User: The target is a dinitrogenase iron-molybdenum cofactor biosynthesis domain-containing protein from Pseudomonadota.

Target sequence: MKIAVTSQNFRTVTAHAGKTRRFLIFDISCPCSPREVDRLDLGKEMSFHEFRGSLHPIDGVAALITGGAGEGFRVRMAQRGIELIVTGETDPVQAVIDYTQGIVKPALPHDEHEHRH

Starting binder: GSPEYEAEERAENPEIRAIALRYARREKFVSYARLMELLGIEYSPEAYIFLDFLLEFVRDELDKEEEERKRLQ

Structure prediction before any mutation:
Amino acid sequence: MKIAVTSQNFRTVTAHAGKTRRFLIFDISCPCSPREVDRLDLGKEMSFHEFRGSLHPIDGVAALITGGAGEGFRVRMAQRGIELIVTGETDPVQAVIDYTQGIVKPALPHDEHEHRH
Amino acid sequence: GSPEYEAEERAENPEIRAIALRYARREKFVSYARLMELLGIEYSPEAYIFLDFLLEFVRDELDKEEEERKRLQ
């Protein structure tokens, strides 16, 4: 079973899930020991903000973990069979461990459409 | 030598760049695991540094190609 984490810098859990082009992919076949098994770097048209196709490289993950997502993004992921987890955890490995334990640390409110800096 | 310097020089290899570009053009994305498989390399911290440099080049080329397509439409 694989879990994706949005990570624009490949080091921390980042927000803006609909615009993110970069993901860490973990295998949790052993839930106690998540393993990073891939990194994805999407072309511009493959970010969910711009994506118009039916198959996406993250299809097949059980869950997507992110620091924040826009309104309705959770519905889009659910339509693809992907559980969306919004977490305040910033370490990707710990965020995956939290997920395997059923723990979600509170995230600060983060709305990409309402916050302009 | 410096792992970053060696990784950067390796990522400038035209045959390696051609493999990476052909793959990325076909898929519209890059998987690190798949690219390492195509290049016959195993995971190491040095391999990821090398891939970071290589994929900076690949991303720049794909972005140029996408902008060209938009202009022609």

Expert: All structures and binding effects here are computed estimates, which only experiments could confirm.

User: With the starting binder as the template, can the p.Leu55Ser variant out-bind it?

Expert: Yes, it is predicted to, and it becomes the template. Leu55, in binder helix 4, has no steady target contact, while serine just grazes target Asp41. Binder Asp52 also gains a salt bridge with target Arg39. A small polar side chain probably suits this charged neighbourhood better than a hydrophobic one.

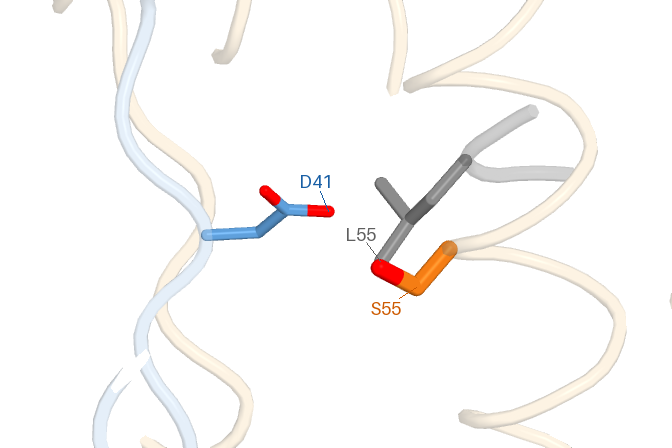
The p.Leu55Ser site, with the old side chain in gray, the new one in orange and target Asp41 in blue. Each close-up shows one of several predicted models, with close polar atoms joined by dashes; the text follows the consensus of the predictions, so the two can differ.

User: Is the p.Val30Gly variant a stronger binder than the template?

Expert: No, it's predicted to be weaker. Both residues pair the binder's strand with target Asp41 through a backbone hydrogen bond, but with glycine, binder Lys28 loses its backbone bond to target Gly43. Glycine's flexibility may loosen the strand.

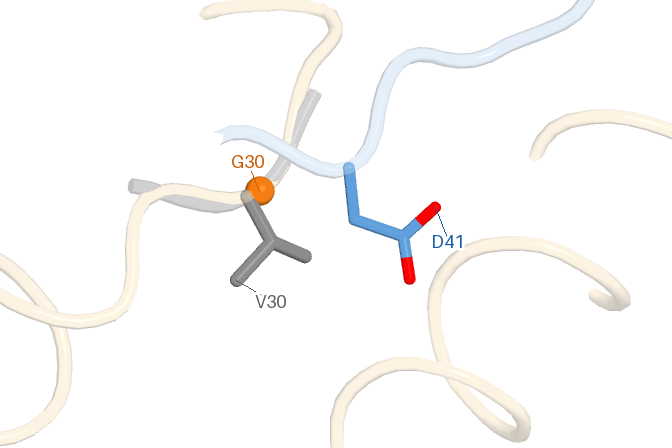
The p.Val30Gly site with target Asp41.

User: What is your verdict on p.Phe29Ile with p.Val30Met: a help, a hindrance, or neither?

Expert: A large hindrance to predicted binding. In the template, Phe29 rests against target Leu42 and Pro57, and Val30 pairs with target Asp41. The variant has no reliably modelled position on the target, and this pair alone cannot show which substitution is responsible.

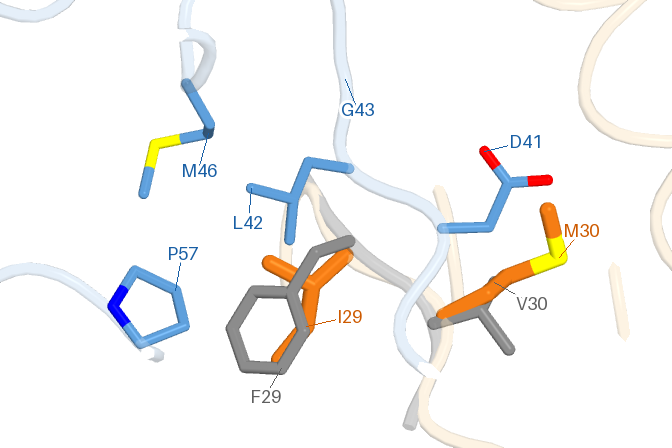
The p.Phe29Ile and p.Val30Met sites with target Asp41, Leu42 and Pro57.

User: Tell me whether p.Ser31Asn leaves binding better or worse than the template's.

Expert: Far worse, by prediction. Ser31, on the binder's strand, hydrogen-bonds to target Asp38, whereas with asparagine no dependable complex emerges. The longer amide may not fit where the short hydroxyl does.

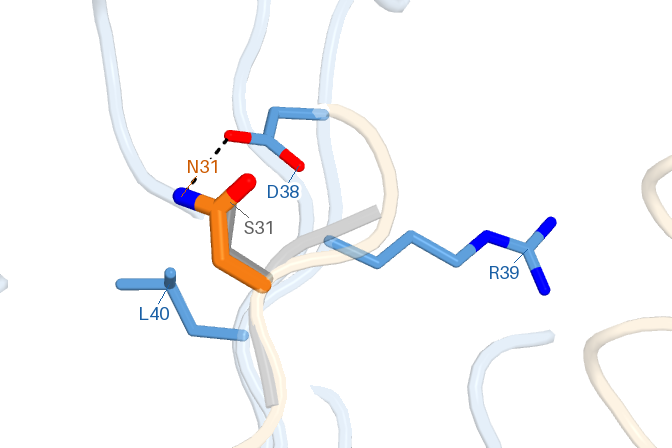
The p.Ser31Asn site with target Asp38, Arg39 and Leu40.

User: Can the p.Tyr32Arg variant out-bind the template?

Expert: No, its predicted binding falls short. Tyr32, in binder helix 3, lies against target Arg39, and its backbone bonds to target Asp38 and Arg39. Arginine keeps these contacts and adds a salt bridge with target Glu36, but puts positive charge beside Arg39. That repulsion, or losing the aromatic ring, may outweigh the bridge.

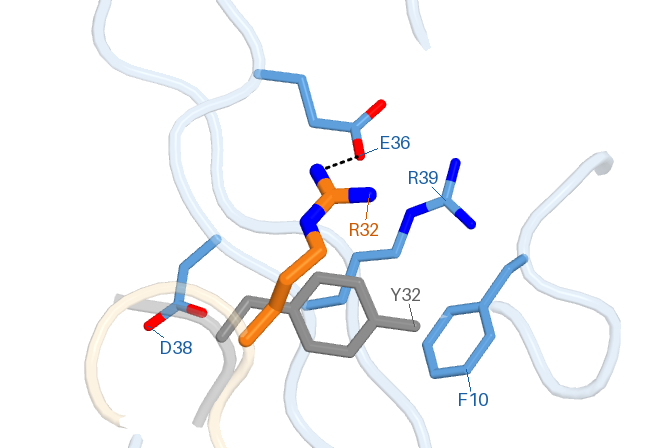
The p.Tyr32Arg site with target Phe10, Glu36, Asp38 and Arg39.

User: Is the p.Val30Tyr variant a stronger binder?

Expert: No, it's modelled as weaker. The backbone bond to target Asp41 survives, so this position's contacts don't explain the drop. Elsewhere, binder Phe29 gains packing with target Leu40, while binder Arg59 approaches the similarly charged target Arg21.

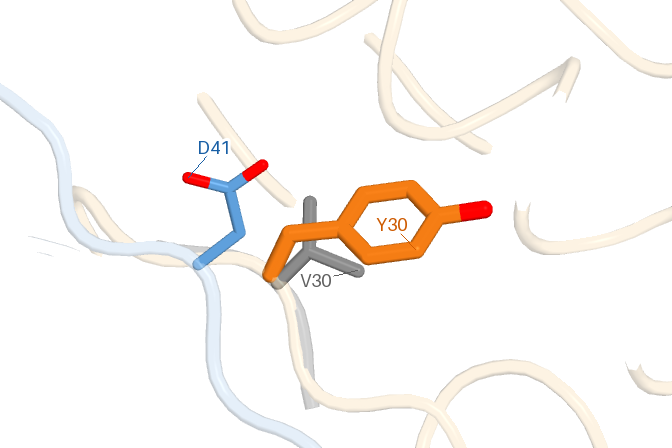
The p.Val30Tyr site with target Asp41.

User: Is p.Lys28Gly with p.Glu67Arg a help, a hindrance, or neither?

Expert: Neither, really: predicted binding is about equal, so the template stays. In the binder's loop, Gly28 keeps the backbone bond to target Gly43 but gives up lysine's packing against target Glu45. In helix 4, Arg67 loses glutamate's salt bridge with target Lys44. New packing, of binder Phe29 with target Leu40 and binder Glu66 with target Glu45, may compensate.

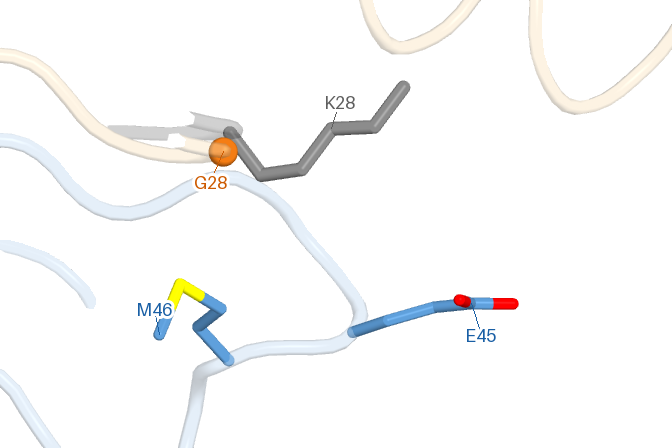
The p.Lys28Gly site with target Glu45 and Met46.

User: Tell me whether p.Lys28Met with p.Arg59Met leaves binding better or worse.

Expert: Much worse in the predictions. The template's Lys28 meets target Gly43 and Glu45, while its Arg59, in helix 4, lies against target Arg22 and forms a salt bridge with target Asp41. The variant cannot be placed with confidence, and either substitution could be the cause.

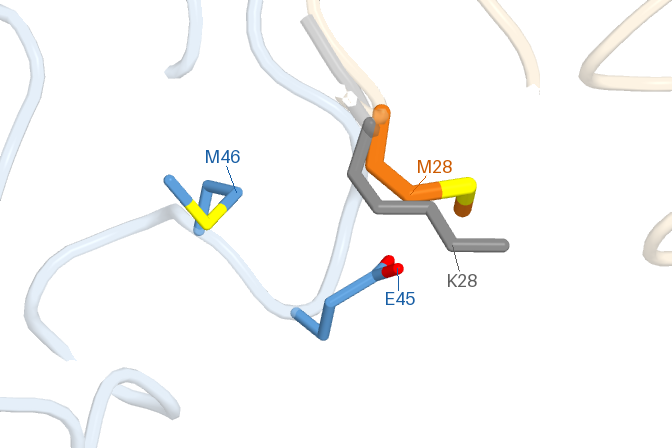
The p.Lys28Met site, laid onto the template's pose, with target Glu45 and Met46.

User: Can p.Phe29Ile alone out-bind the template?

Expert: No, it is expected to fall short. Isoleucine still touches target Leu42 and Pro57, but binder Lys28 loses its hold on target Gly43 and Glu45, and binder Asp52 its bridge to target Arg39. The flat ring may seat the strand better. The drop is smaller than when p.Val30Met accompanies it, suggesting that methionine adds harm.

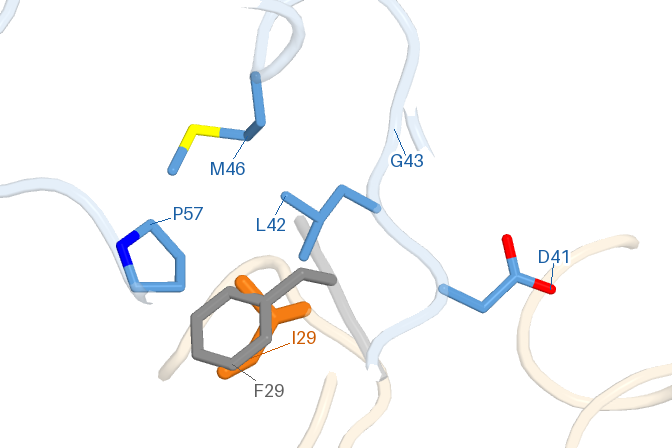
The p.Phe29Ile site with target Leu42, Gly43 and Pro57.

User: Is the variant with p.Tyr48Gln and p.Glu66Arg a stronger binder?

Expert: Yes, stronger by prediction, and both helix 4 substitutions enter the template. Tyr48 touches target Glu36 and bonds to the backbone of Val37 and Asp38; glutamine instead packs against and hydrogen-bonds to target Arg39, which loses its bridge with binder Asp52. Glu66 only brushes target Lys44; arginine, despite that nearby positive charge, leans on target Glu45 and forms a salt bridge with target Glu50. Binder Arg69 also bridges to Glu45. Better charge matching may contribute, but neither substitution can be credited alone.

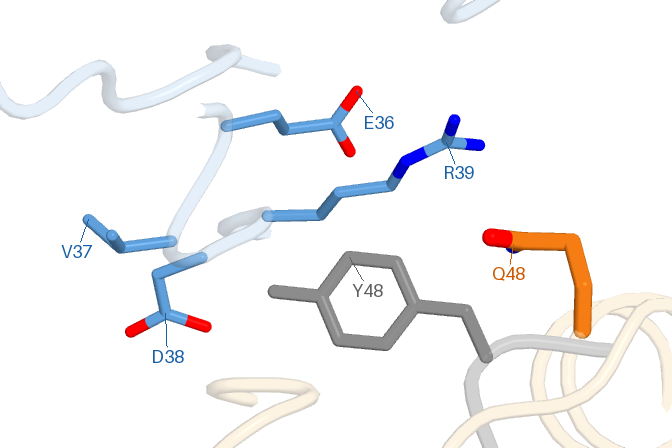
The p.Tyr48Gln site with target Glu36, Val37, Asp38 and Arg39.

User: What is your verdict on p.Val30Asn: a help, a hindrance, or neither?

Expert: A major hindrance, as computed. Valine's backbone pairs with target Asp41, whereas the variant finds no convincing placement. Together with the glycine, tyrosine and methionine results, this suggests that valine's branched, strand-favoring shape supports the pairing.

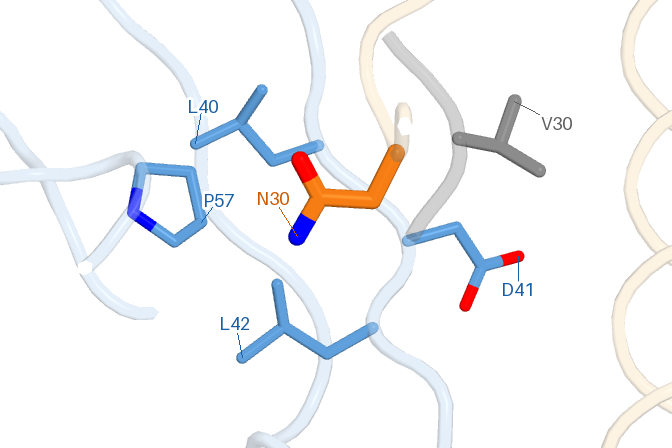
The p.Val30Asn site, laid onto the template's pose, with target Leu40, Asp41, Leu42 and Pro57.

User: Tell me whether p.Lys28Thr leaves binding better or worse.

Expert: Far worse, the predictions say. Lys28 bonds to the backbone of target Gly43 and lies along target Glu45 and Met46, while threonine merely skims Gly43. Binder Arg66 also loses its bridge to target Glu50, although binder Asp52 regains target Arg39. Branching near the backbone may distort this loop.

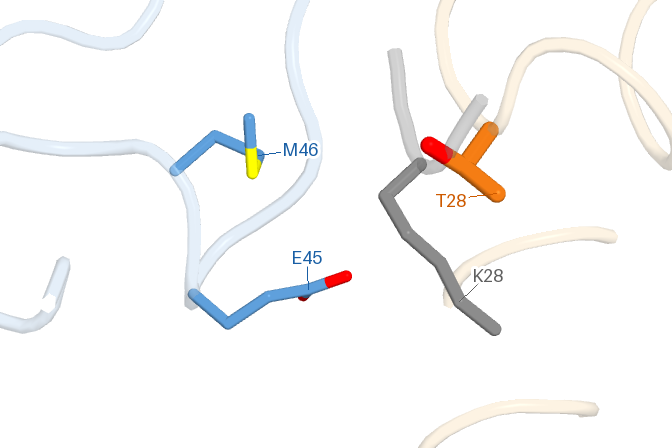
The p.Lys28Thr site with target Glu45 and Met46.

User: Can the p.Arg69Tyr variant out-bind the template?

Expert: No, it ties in predicted binding, so arginine stays. Arg69, in binder helix 4, forms a salt bridge with target Glu45, whereas tyrosine makes no lasting contact. That bridge may be worth little, or may be offset by the returning one between binder Asp52 and target Arg39.

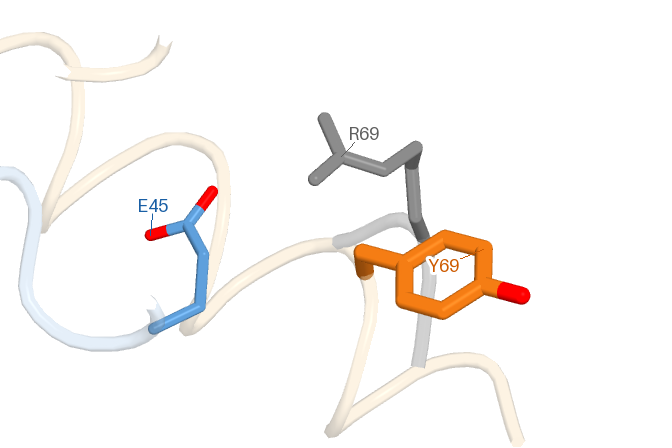
The p.Arg69Tyr site with target Glu45.

User: Is the p.Ser31Asp variant a stronger binder?

Expert: No, it's predicted to be far weaker. Serine hydrogen-bonds to target Asp38, while the variant yields no trustworthy arrangement. Aspartate would probably repel Asp38, but neutral asparagine also fares badly, so size and bonding geometry likely matter too.

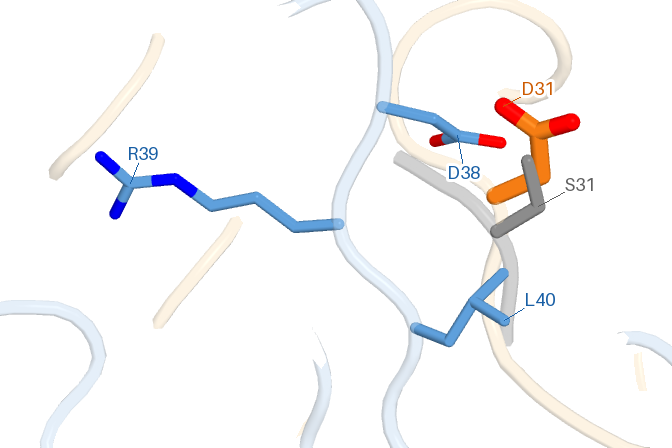
The p.Ser31Asp site, laid onto the template's pose, with target Asp38, Arg39 and Leu40.

User: Is p.Asp63Gln a help, a hindrance, or neither?

Expert: A hindrance to modelled binding. Asp63, in binder helix 4, forms a salt bridge with target Arg21 and bonds to the backbone of target Lys44. Neutral glutamine holds neither, and binder Arg69 loses its bridge to target Glu45. Negative charge seems useful here.

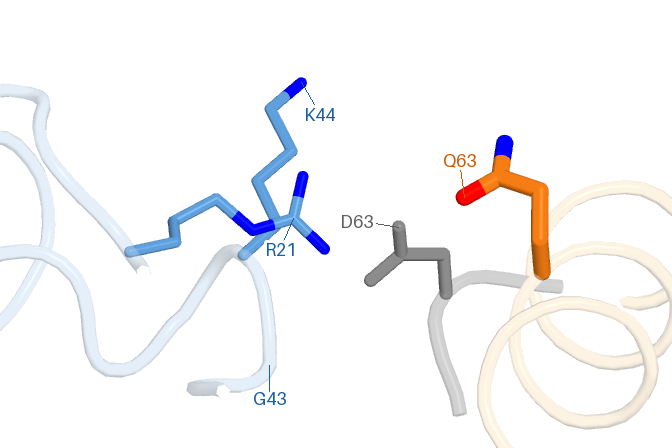
The p.Asp63Gln site with target Arg21, Gly43 and Lys44.

User: Tell me whether p.Glu56Asp leaves binding better or worse.

Expert: Better, as predicted, and this variant becomes the template. Glu56, in binder helix 4, has no stable target contact, but aspartate forms a salt bridge with target Arg22, despite lying near the negative target Asp41. The shorter side chain may hold the same charge in a more useful place.

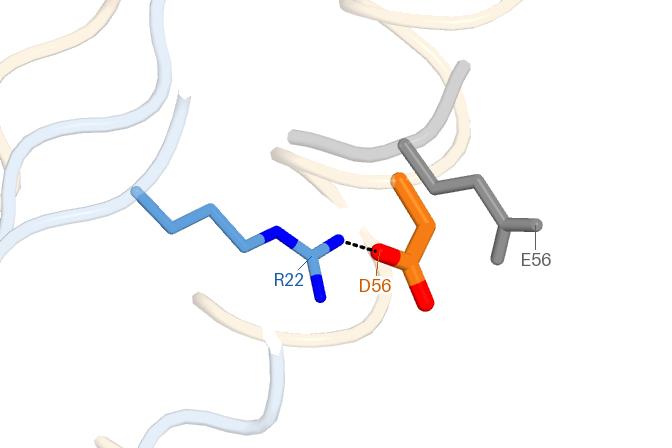
The p.Glu56Asp site with target Arg22.

User: Can p.Arg59Met alone out-bind the template?

Expert: No, its computed binding falls far short. Arg59 packs against target Arg21 and bridges to target Asp41, and with methionine the binder's placement becomes uncertain. The bridge apparently outweighs any repulsion from target Arg21 and Arg22. This loss could also account for the earlier result with p.Lys28Met.

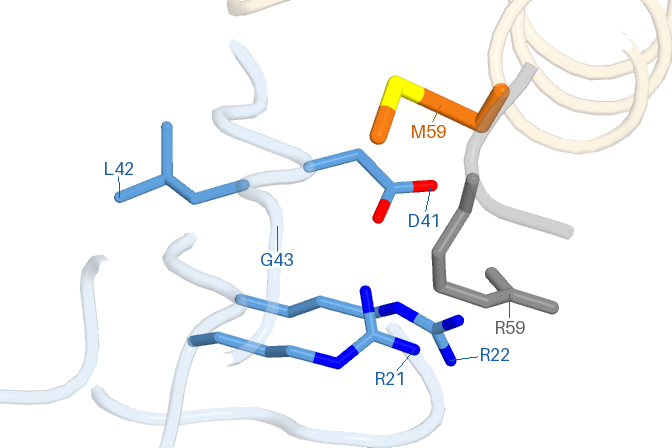
The p.Arg59Met site with target Arg21, Arg22 and Asp41.

User: Is the p.Lys28Ala variant a stronger binder?

Expert: No, it's expected to be much weaker. Alanine keeps the contacts with target Gly43 and Met46 but loses the packing against target Glu45. Lysine's reach may matter, though that doesn't fully explain the drop, since glycine ties when paired with p.Glu67Arg on an earlier template.

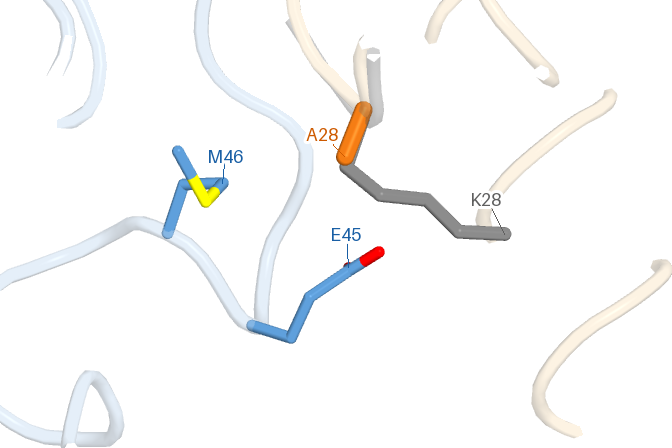
The p.Lys28Ala site with target Glu45 and Met46.

User: Which design is best overall?

Expert: The one carrying p.Tyr48Gln, p.Leu55Ser, p.Glu56Asp and p.Glu66Arg. It is predicted to bind far better than the start, with a confidently modelled interface.

Final sequence: GSPEYEAEERAENPEIRAIALRYARREKFVSYARLMELLGIEYSPEAQIFLDFLSDFVRDELDKEREERKRLQ

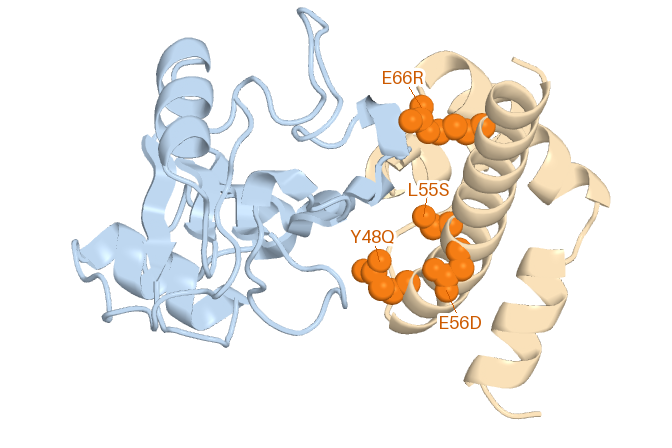
The final complex, with the target in pale blue, the binder in pale orange and side chains that differ from the start as orange spheres.

User: What does this target want from a binder?

Expert: The predictions favor backbone hydrogen bonding between binder residues 28 to 33 and the target stretch from Asp38 to Gly43. The preferred side chains are a long lysine at 28 along target Glu45 and Met46, an aromatic ring at 29 against target Leu42 and Pro57, a strand-forming valine at 30, a small hydroxyl at 31 for target Asp38, and tyrosine at 32 against target Phe10 and Arg39.

On helix 4, they favor matched polar groups: binder Arg59 above all, with Ser55, at target Asp41, and short acidic Asp56 and Asp63 at target Arg22 and Arg21, respectively. Binder Gln48 and Arg66, favored as a pair, meet target Arg39 and Glu50, while the salt bridge from binder Arg69 appears dispensable.

They argue against neutralizing binder positions 59 or 63, enlarging Ser31, replacing Phe29 or Val30, putting arginine at 32, or shortening Lys28 to alanine or threonine.